# Nanobody substitutions against holo-[acyl-carrier-protein] synthase

The target is holo-[acyl-carrier-protein] synthase from Fretibacterium.

Target sequence: MIAGIGIDLCRVSRMQRAVGSLRFVERVFRAEEIAYAESKGNERARAASYASAFAAREAFCKASGVPLARVALASGFCLLRKGGVPEIKLSPEIEALFLPGLPRRLWVSLTHDGDYAAAVVVIERL

Starting nanobody: QVQLQESGGGLVQAGGSLRLSCAASGSSSVIARMGWYRQAPGKQREFVAISIVTRTRYAGSVKGRFTISRDNAKNTVYLQMNSLEPEDTAVYYCNVERGLEKYWGQGTQVTVSA

Computed backbone of the complex, before any changes:
Amino acid sequence: MIAGIGIDLCRVSRMQRAVGSLRFVERVFRAEEIAYAESKGNERARAASYASAFAAREAFCKASGVPLARVALASGFCLLRKGGVPEIKLSPEIEALFLPGLPRRLWVSLTHDGDYAAAVVVIERL
Amino acid sequence: QVQLQESGGGLVQAGGSLRLSCAASGSSSVIARMGWYRQAPGKQREFVAISIVTRTRYAGSVKGRFTISRDNAKNTVYLQMNSLEPEDTAVYYCNVERGLEKYWGQGTQVTVSA
């Protein structure tokens, strides 16, 4: 049963500017996200990776109803790339906010083209 | 289950140098965010330096004197402390983040005598 769906676009050029601030990167992104983005061979590809991770956060917030501030400031969201396959990991605090005590599954898909990164998140109640 | 072991603290005269080490065990992957904090007697723990992949940031009071570095093969972070002052006297704590978890070491004492 689909319990929520969210989609978001993130402008790569704006993210490129934002990630110039180490404090912004430290507050918003988890170490694995930073390692993945920084592994890219050029500044545009790095920014697209960050933009994808940010779009995934926004898409999750739209799908779940959890405010972005809780996700970003609580450090409770990490977009993992196992073998290039995206997967969302959530802290127990964030999990409790939208489906407390219910089994669920999160699905995420990412793409980028031109100056935009896109993410779609689907929440499945099991 | 990441375990942290700090070492390299001790007593040094003002103007001297020390190198701190923090080895992280219990992780098979590289830990991308590693840092140092310190706590002087009667004060709150304060930020010293952080290494996030290739980026570094320092507290203003230590910039130019301290250098953070890392060895990713050993999951070890270092703090080279030069031109030490008595005000640098504190317990120095290693901090790492892995996934959504934060880990702290038990600390190593650095004492700088006049």

Numbering is sequential along each chain, without antibody conventions. Every structure and binding effect here is computed, not measured.

The nanobody sits against a largely helical stretch of the target, from V19 to E38. Its CDR1 meets target E26 and A31, while CDR2 lies along L22 and I34 and forms salt bridges with E26 and E38. From CDR3, E97 pairs with target R30, and L100 reaches a neighbouring patch around C78 and K89.

Each trial alters the reference, the best nanobody so far, which changes only when a variant outranks it.

## Trial 1

In CDR1, R33 hydrogen-bonds to the backbone of target E26, near positive R30. In CDR3, G99 makes a backbone hydrogen bond to target E32. What follows from R to Y at position 33 and G to D at position 99?

Result: Predicted binding is improved, and this becomes the reference. Y33 rests on target A31, D99 keeps the backbone bond, and nanobody E97 gains one to A31. These contacts may outweigh the acids now near E32, though neither substitution is isolated.

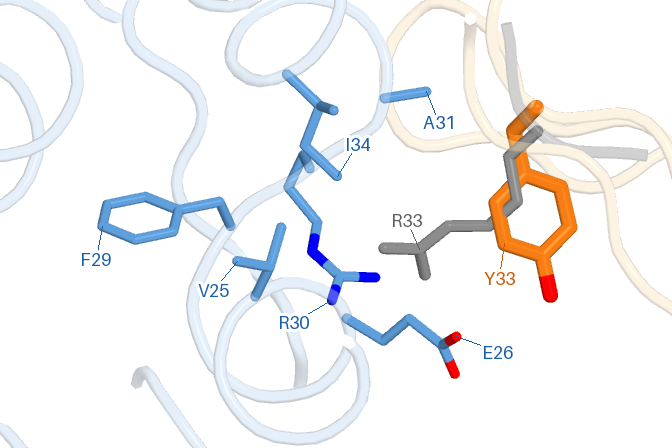
R to Y at position 33 near target E26, R30 and A31, with the old side chain gray, the new orange and target residues blue. Each close-up shows one of several predicted models, with close polar atoms joined by dashes; the description keeps to bonds found in a majority of the models.

## Trial 2

CDR2's R57 touches target L22 and pairs with E26 near positive R23, while CDR3's R98 grazes E32. How do R to E at position 57 and R to N at position 98 fare?

Result: Predicted binding is essentially unchanged, so the reference stays. E57 hydrogen-bonds to the target L22 backbone, and N98 makes no lasting contact. The new bond and relief of repulsion from R23 may offset the lost salt bridge.

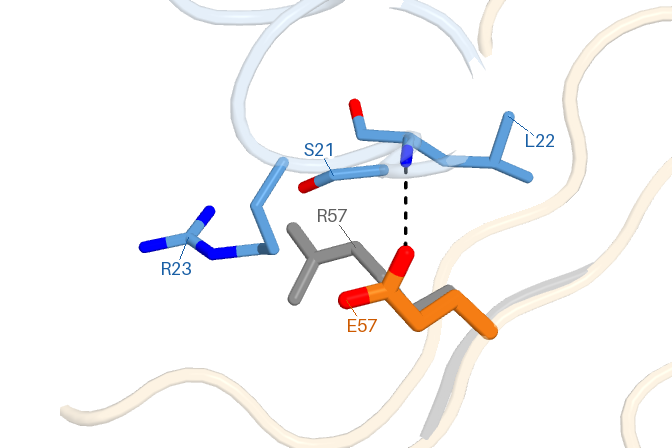
R to E at position 57 near target L22 and R23, with the old binder overlaid on the new pose.

## Trial 3

I52 in CDR2 lies against target E26 and I34, and D99 bonds to E32 through its backbone. What happens with I to W at position 52 and D to R at position 99?

Result: The variant ranks worse. W52 additionally reaches target L22 and R99 keeps the backbone bond, but nanobody L100 loses target G76. Tryptophan may be too bulky here, or arginine may sit poorly near target K89.

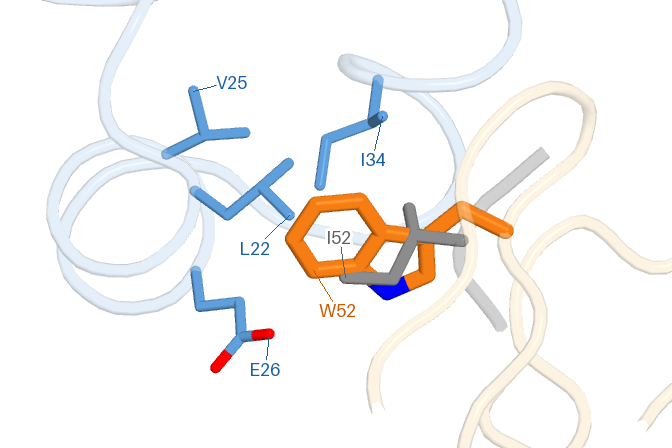
I to W at position 52 among target L22, E26 and I34.

## Trial 4

Next to D99 and its bond to target E32, L100 nestles among target R30, G76, C78 and K89 to S91. What comes of D to Q at position 99 and L to H at position 100?

Result: Predicted affinity decreases sharply. The complex cannot be modelled reliably, so contacts offer no explanation. Polar histidine may be a poor replacement for leucine in this patch.

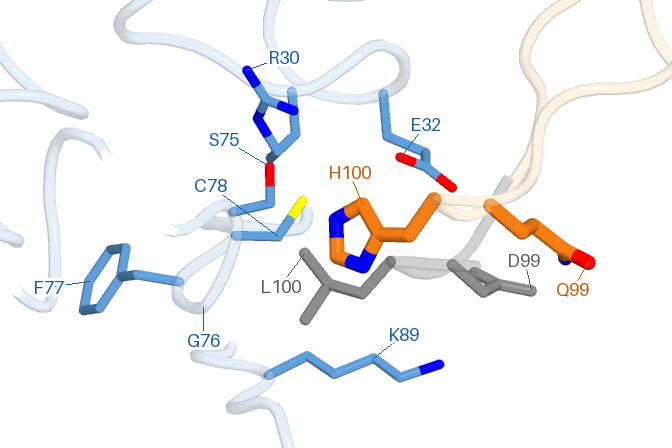
L to H at position 100 and D to Q at position 99 near target E32, C78 and K89.

## Trial 5

Y33 touches target A31, and I52 meets E26 and I34. What is the effect of Y to K at position 33 and I to V at position 52?

Result: The pair is predicted to bind better and is carried forward. K33 hydrogen-bonds to the backbones of target E26 and F29 while lying along A31 and I34. V52 adds target L22, and D99 gains a salt bridge with K89. Slender lysine plausibly reaches backbone carbonyls that tyrosine misses, though valine may also contribute.

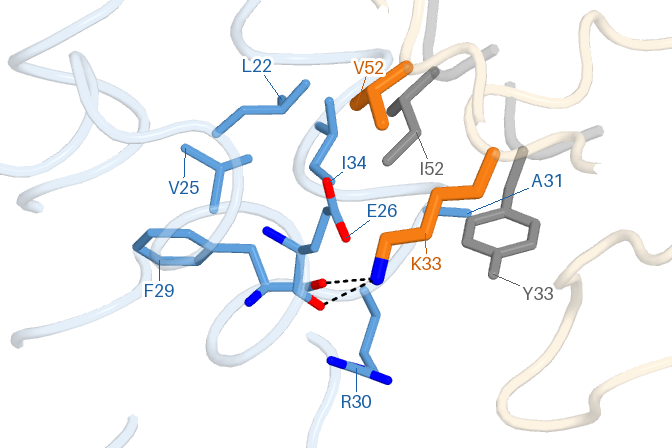
Y to K at position 33 and I to V at position 52 near target L22, E26, F29 and I34.

## Trial 6

CDR1's A32 fits against target A31, I34 and A35, and CDR2's I50 touches E26. Where do A to V at position 32 and I to M at position 50 lead?

Result: Together they are expected to hurt. V32 loses target I34, M50 only brushes E26, and K33 loses its backbone bonds. Branched valine may crowd the helix and displace the neighbouring lysine.

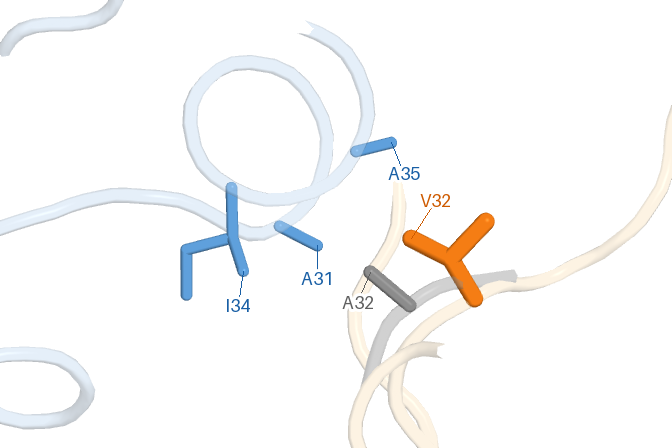
A to V at position 32 beside target A31, I34 and A35.

## Trial 7

In CDR2, T56 skims target L22, while R57 touches R23 and pairs with E26. What do T to E at position 56 and R to F at position 57 do?

Result: The variant ranks far worse, and the nanobody shifts. E56 has no stable contact and F57 leans on target L22. K33 trades its backbone bonds for a salt bridge with E26. Since trial 2 tolerates losing R57, the aromatic ring or the new acid is a likelier cause than that loss alone.

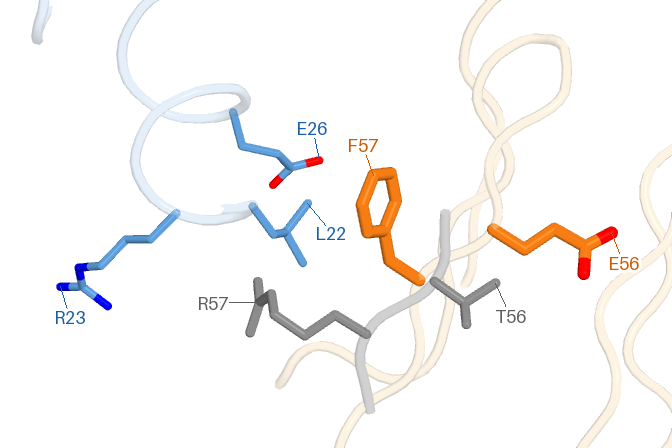
R to F at position 57 and T to E at position 56 near target L22, R23 and E26.

## Trial 8

V53 in CDR2 touches target E38, whereas K102 in CDR3 has no regular partner. How does the design respond to V to G at position 53 and K to N at position 102?

Result: Predicted affinity increases, making this the reference. Neither new residue holds a contact with the target, so contacts do not explain the gain. Removing a greasy side chain beside charged E38 is one possibility.

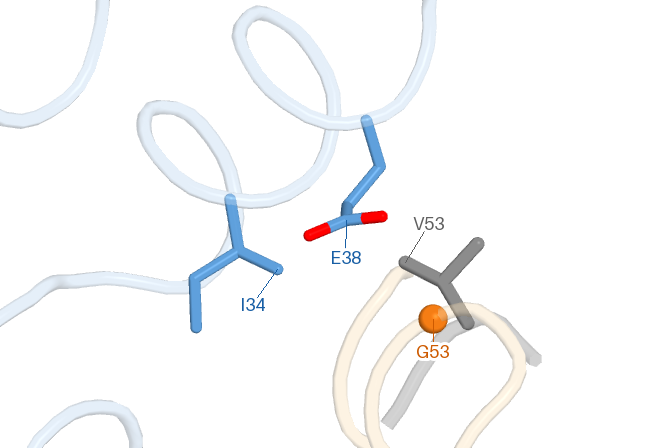
V to G at position 53 near target I34 and E38.

## Trial 9

A32 sits against target A31, I34 and A35, and R98 rests on E32. What happens with A to V at position 32 and R to G at position 98?

Result: Predicted binding is greatly reduced. V32 loses target A31, G98 only grazes R30 and E32, and K33 loses I34. Valine again seems to crowd CDR1, while glycine may loosen CDR3.

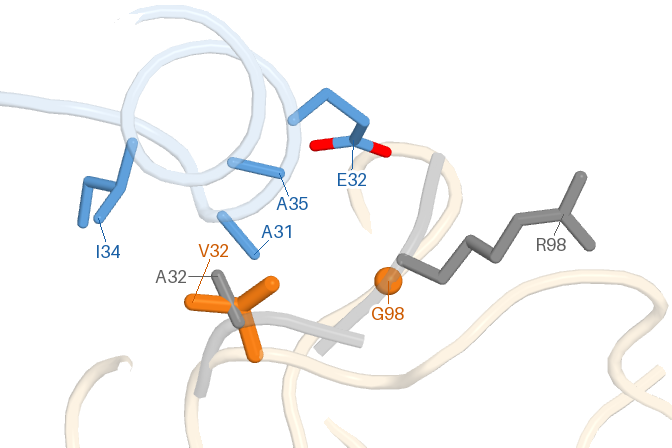
A to V at position 32 and R to G at position 98 near target A31, E32, I34 and A35.

## Trial 10

I50 now only brushes target E26, and R98 lies against E32. How do I to M at position 50 and R to G at position 98 compare with the reference?

Result: They rank far worse. M50 has no lasting contact, and G98 skims target R30 and A31. D99 gains contacts, but E97 no longer lies against R30 and A31, suggesting an unfavourable rearrangement of CDR3.

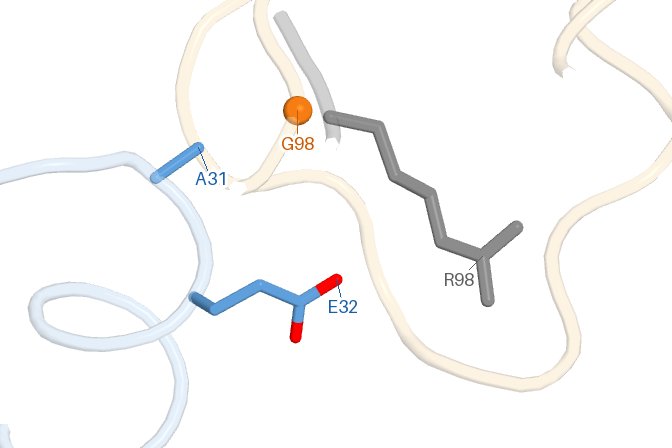
R to G at position 98 near target A31 and E32.

## Trial 11

S28 in CDR1 has no consistent contact, while R98 touches target E32. What follows from S to D at position 28 and R to G at position 98?

Result: This variant is predicted to bind worse. D28 also finds no partner, and G98 makes only glancing contacts. D99's backbone bond moves from target E32 to R30, consistent with glycine altering the loop.

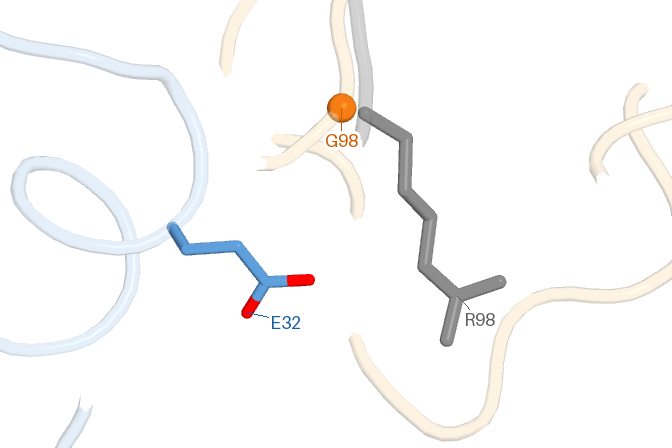
R to G at position 98 beside target E32.

## Trial 12

K33 bonds to the backbones of target E26 and F29, and R98 meets E32. What comes of K to Y at position 33 and R to W at position 98?

Result: Predicted affinity decreases. W98 still touches target E32, but Y33 merely brushes E26 and A31, and L100 loses F77 and S91. The missing lysine hydrogen bonds are a likely cost.

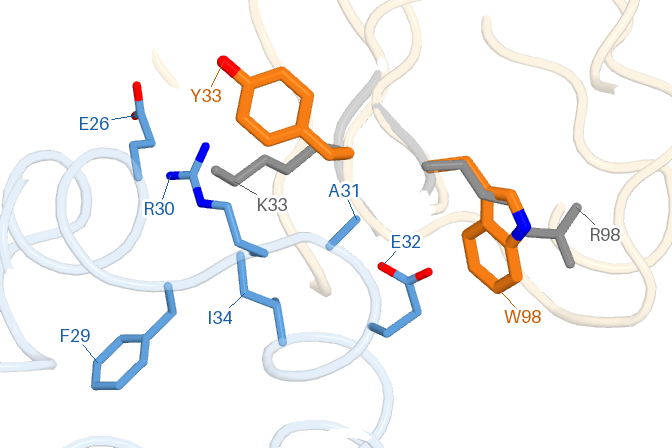
K to Y at position 33 and R to W at position 98 near target E26, F29 and E32.

## Trial 13

CDR2's R55 hydrogen-bonds to the target V19 backbone and touches L22, while L100 occupies the patch around C78. What is the effect of R to K at position 55 and L to Y at position 100?

Result: The pair ranks far worse and yields no trustworthy binding arrangement. As in trial 4, a ring may not fit leucine's place, but each of these trials includes another substitution.

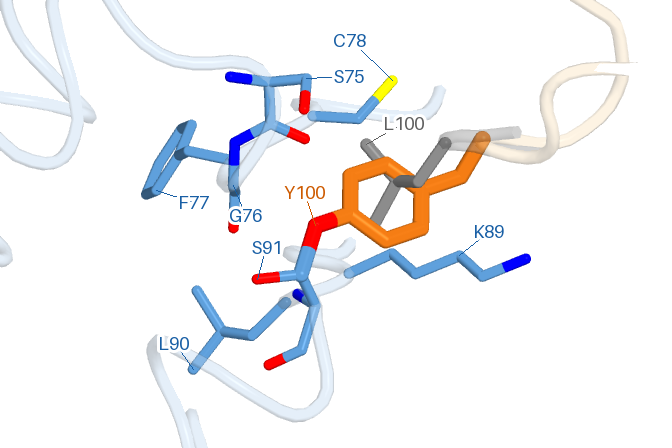
L to Y at position 100 near target G76 to C78 and K89 to S91.

## Trial 14

V30 in CDR1 grazes target A35, and R98 rests on E32. How do V to S at position 30 and R to G at position 98 fare?

Result: They are expected to hurt considerably. S30 touches target E32, G98 makes faint contacts, and D99's backbone bond again switches to target R30. Glycine at 98 accompanies a loss with every partner tried, whereas asparagine is tolerated in trial 2, so backbone flexibility may matter more than charge.

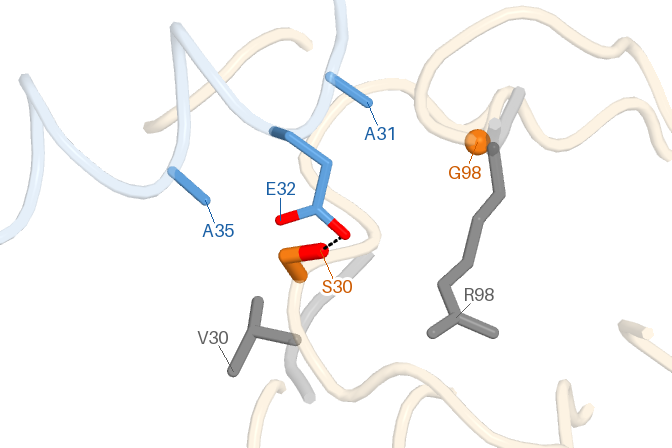
V to S at position 30 and R to G at position 98 near target A31, E32 and A35.

## Trial 15

A32 meets target A31, I34 and A35, beside K33 and its bonds to E26 and F29. Where do A to G at position 32 and K to H at position 33 lead?

Result: Predicted binding is much reduced. G32 only skims the helix, and H33 keeps just target A31. A new salt bridge from R55 to target E38 apparently cannot replace alanine's methyl group and lysine's reach.

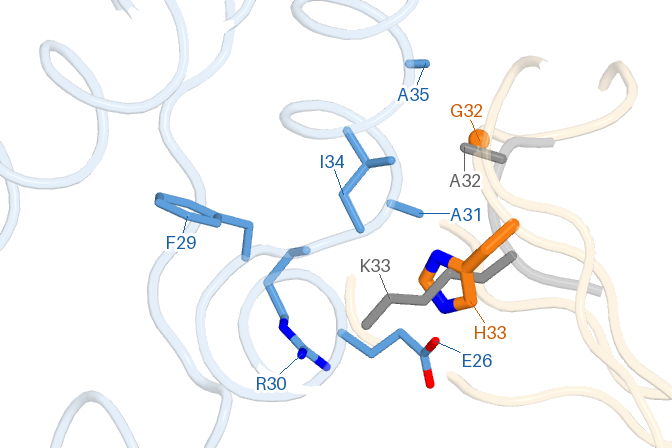
K to H at position 33 and A to G at position 32 near target E26, F29, A31 and I34.

## Trial 16

A32 lies against target A31, I34 and A35, while R55 holds V19 and L22. What do A to V at position 32 and R to Y at position 55 do?

Result: The variant is predicted to bind far worse, in a shifted position. V32 retains only target A31, Y55 moves to I34 and E38, and K33 loses its backbone bonds. Crowding and the lost V19 bond may both contribute.

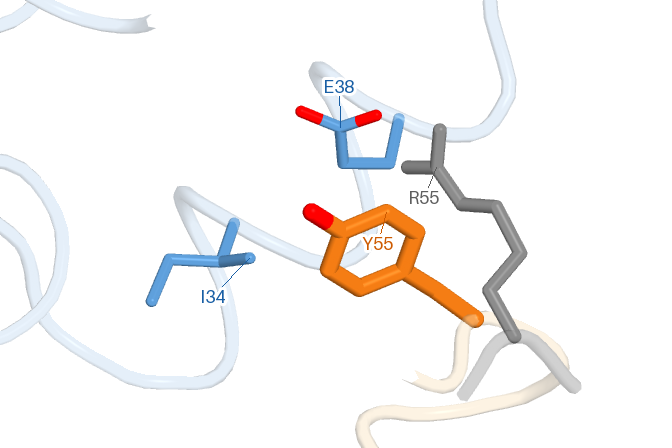
R to Y at position 55 near target I34 and E38, with the old binder overlaid on the new pose.

## The best design

The trial 8 design is the overall best, ranking far better than the start with a confidently predicted interface. Its new residues are K33, V52, G53, D99 and N102.

Final nanobody: QVQLQESGGGLVQAGGSLRLSCAASGSSSVIAKMGWYRQAPGKQREFVAISVGTRTRYAGSVKGRFTISRDNAKNTVYLQMNSLEPEDTAVYYCNVERDLENYWGQGTQVTVSA

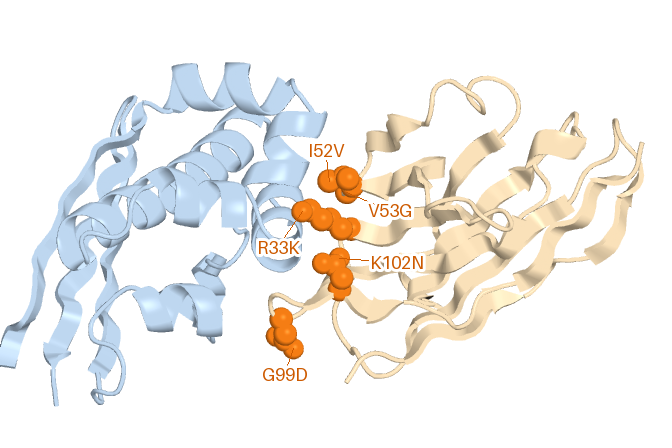
The final complex, target pale blue and binder pale orange, with side chains that differ from the start as orange spheres.

## What this target wants

Substitutions come in pairs, so individual preferences remain inferences. In CDR1, the predictions favor small alanine at 32 against target A31, I34 and A35, and lysine at 33 reaching the E26 and F29 backbones.

In CDR2, they favor compact valine at 52 against target L22 and I34, and arginine at 55 bonding to V19. Arginine at 57 pairs with target E26, although glutamate appears tolerable. Position 53 seems to need no side chain.

In CDR3, they favor acids at 97 and 99 facing target R30 and K89, a side chain such as arginine at 98, and leucine at 100 in the patch around C78.

They argue against valine or glycine at 32, methionine at 50, glycine at 98, tryptophan at 52, and rings at 55, 57 or 100, or in place of lysine at 33.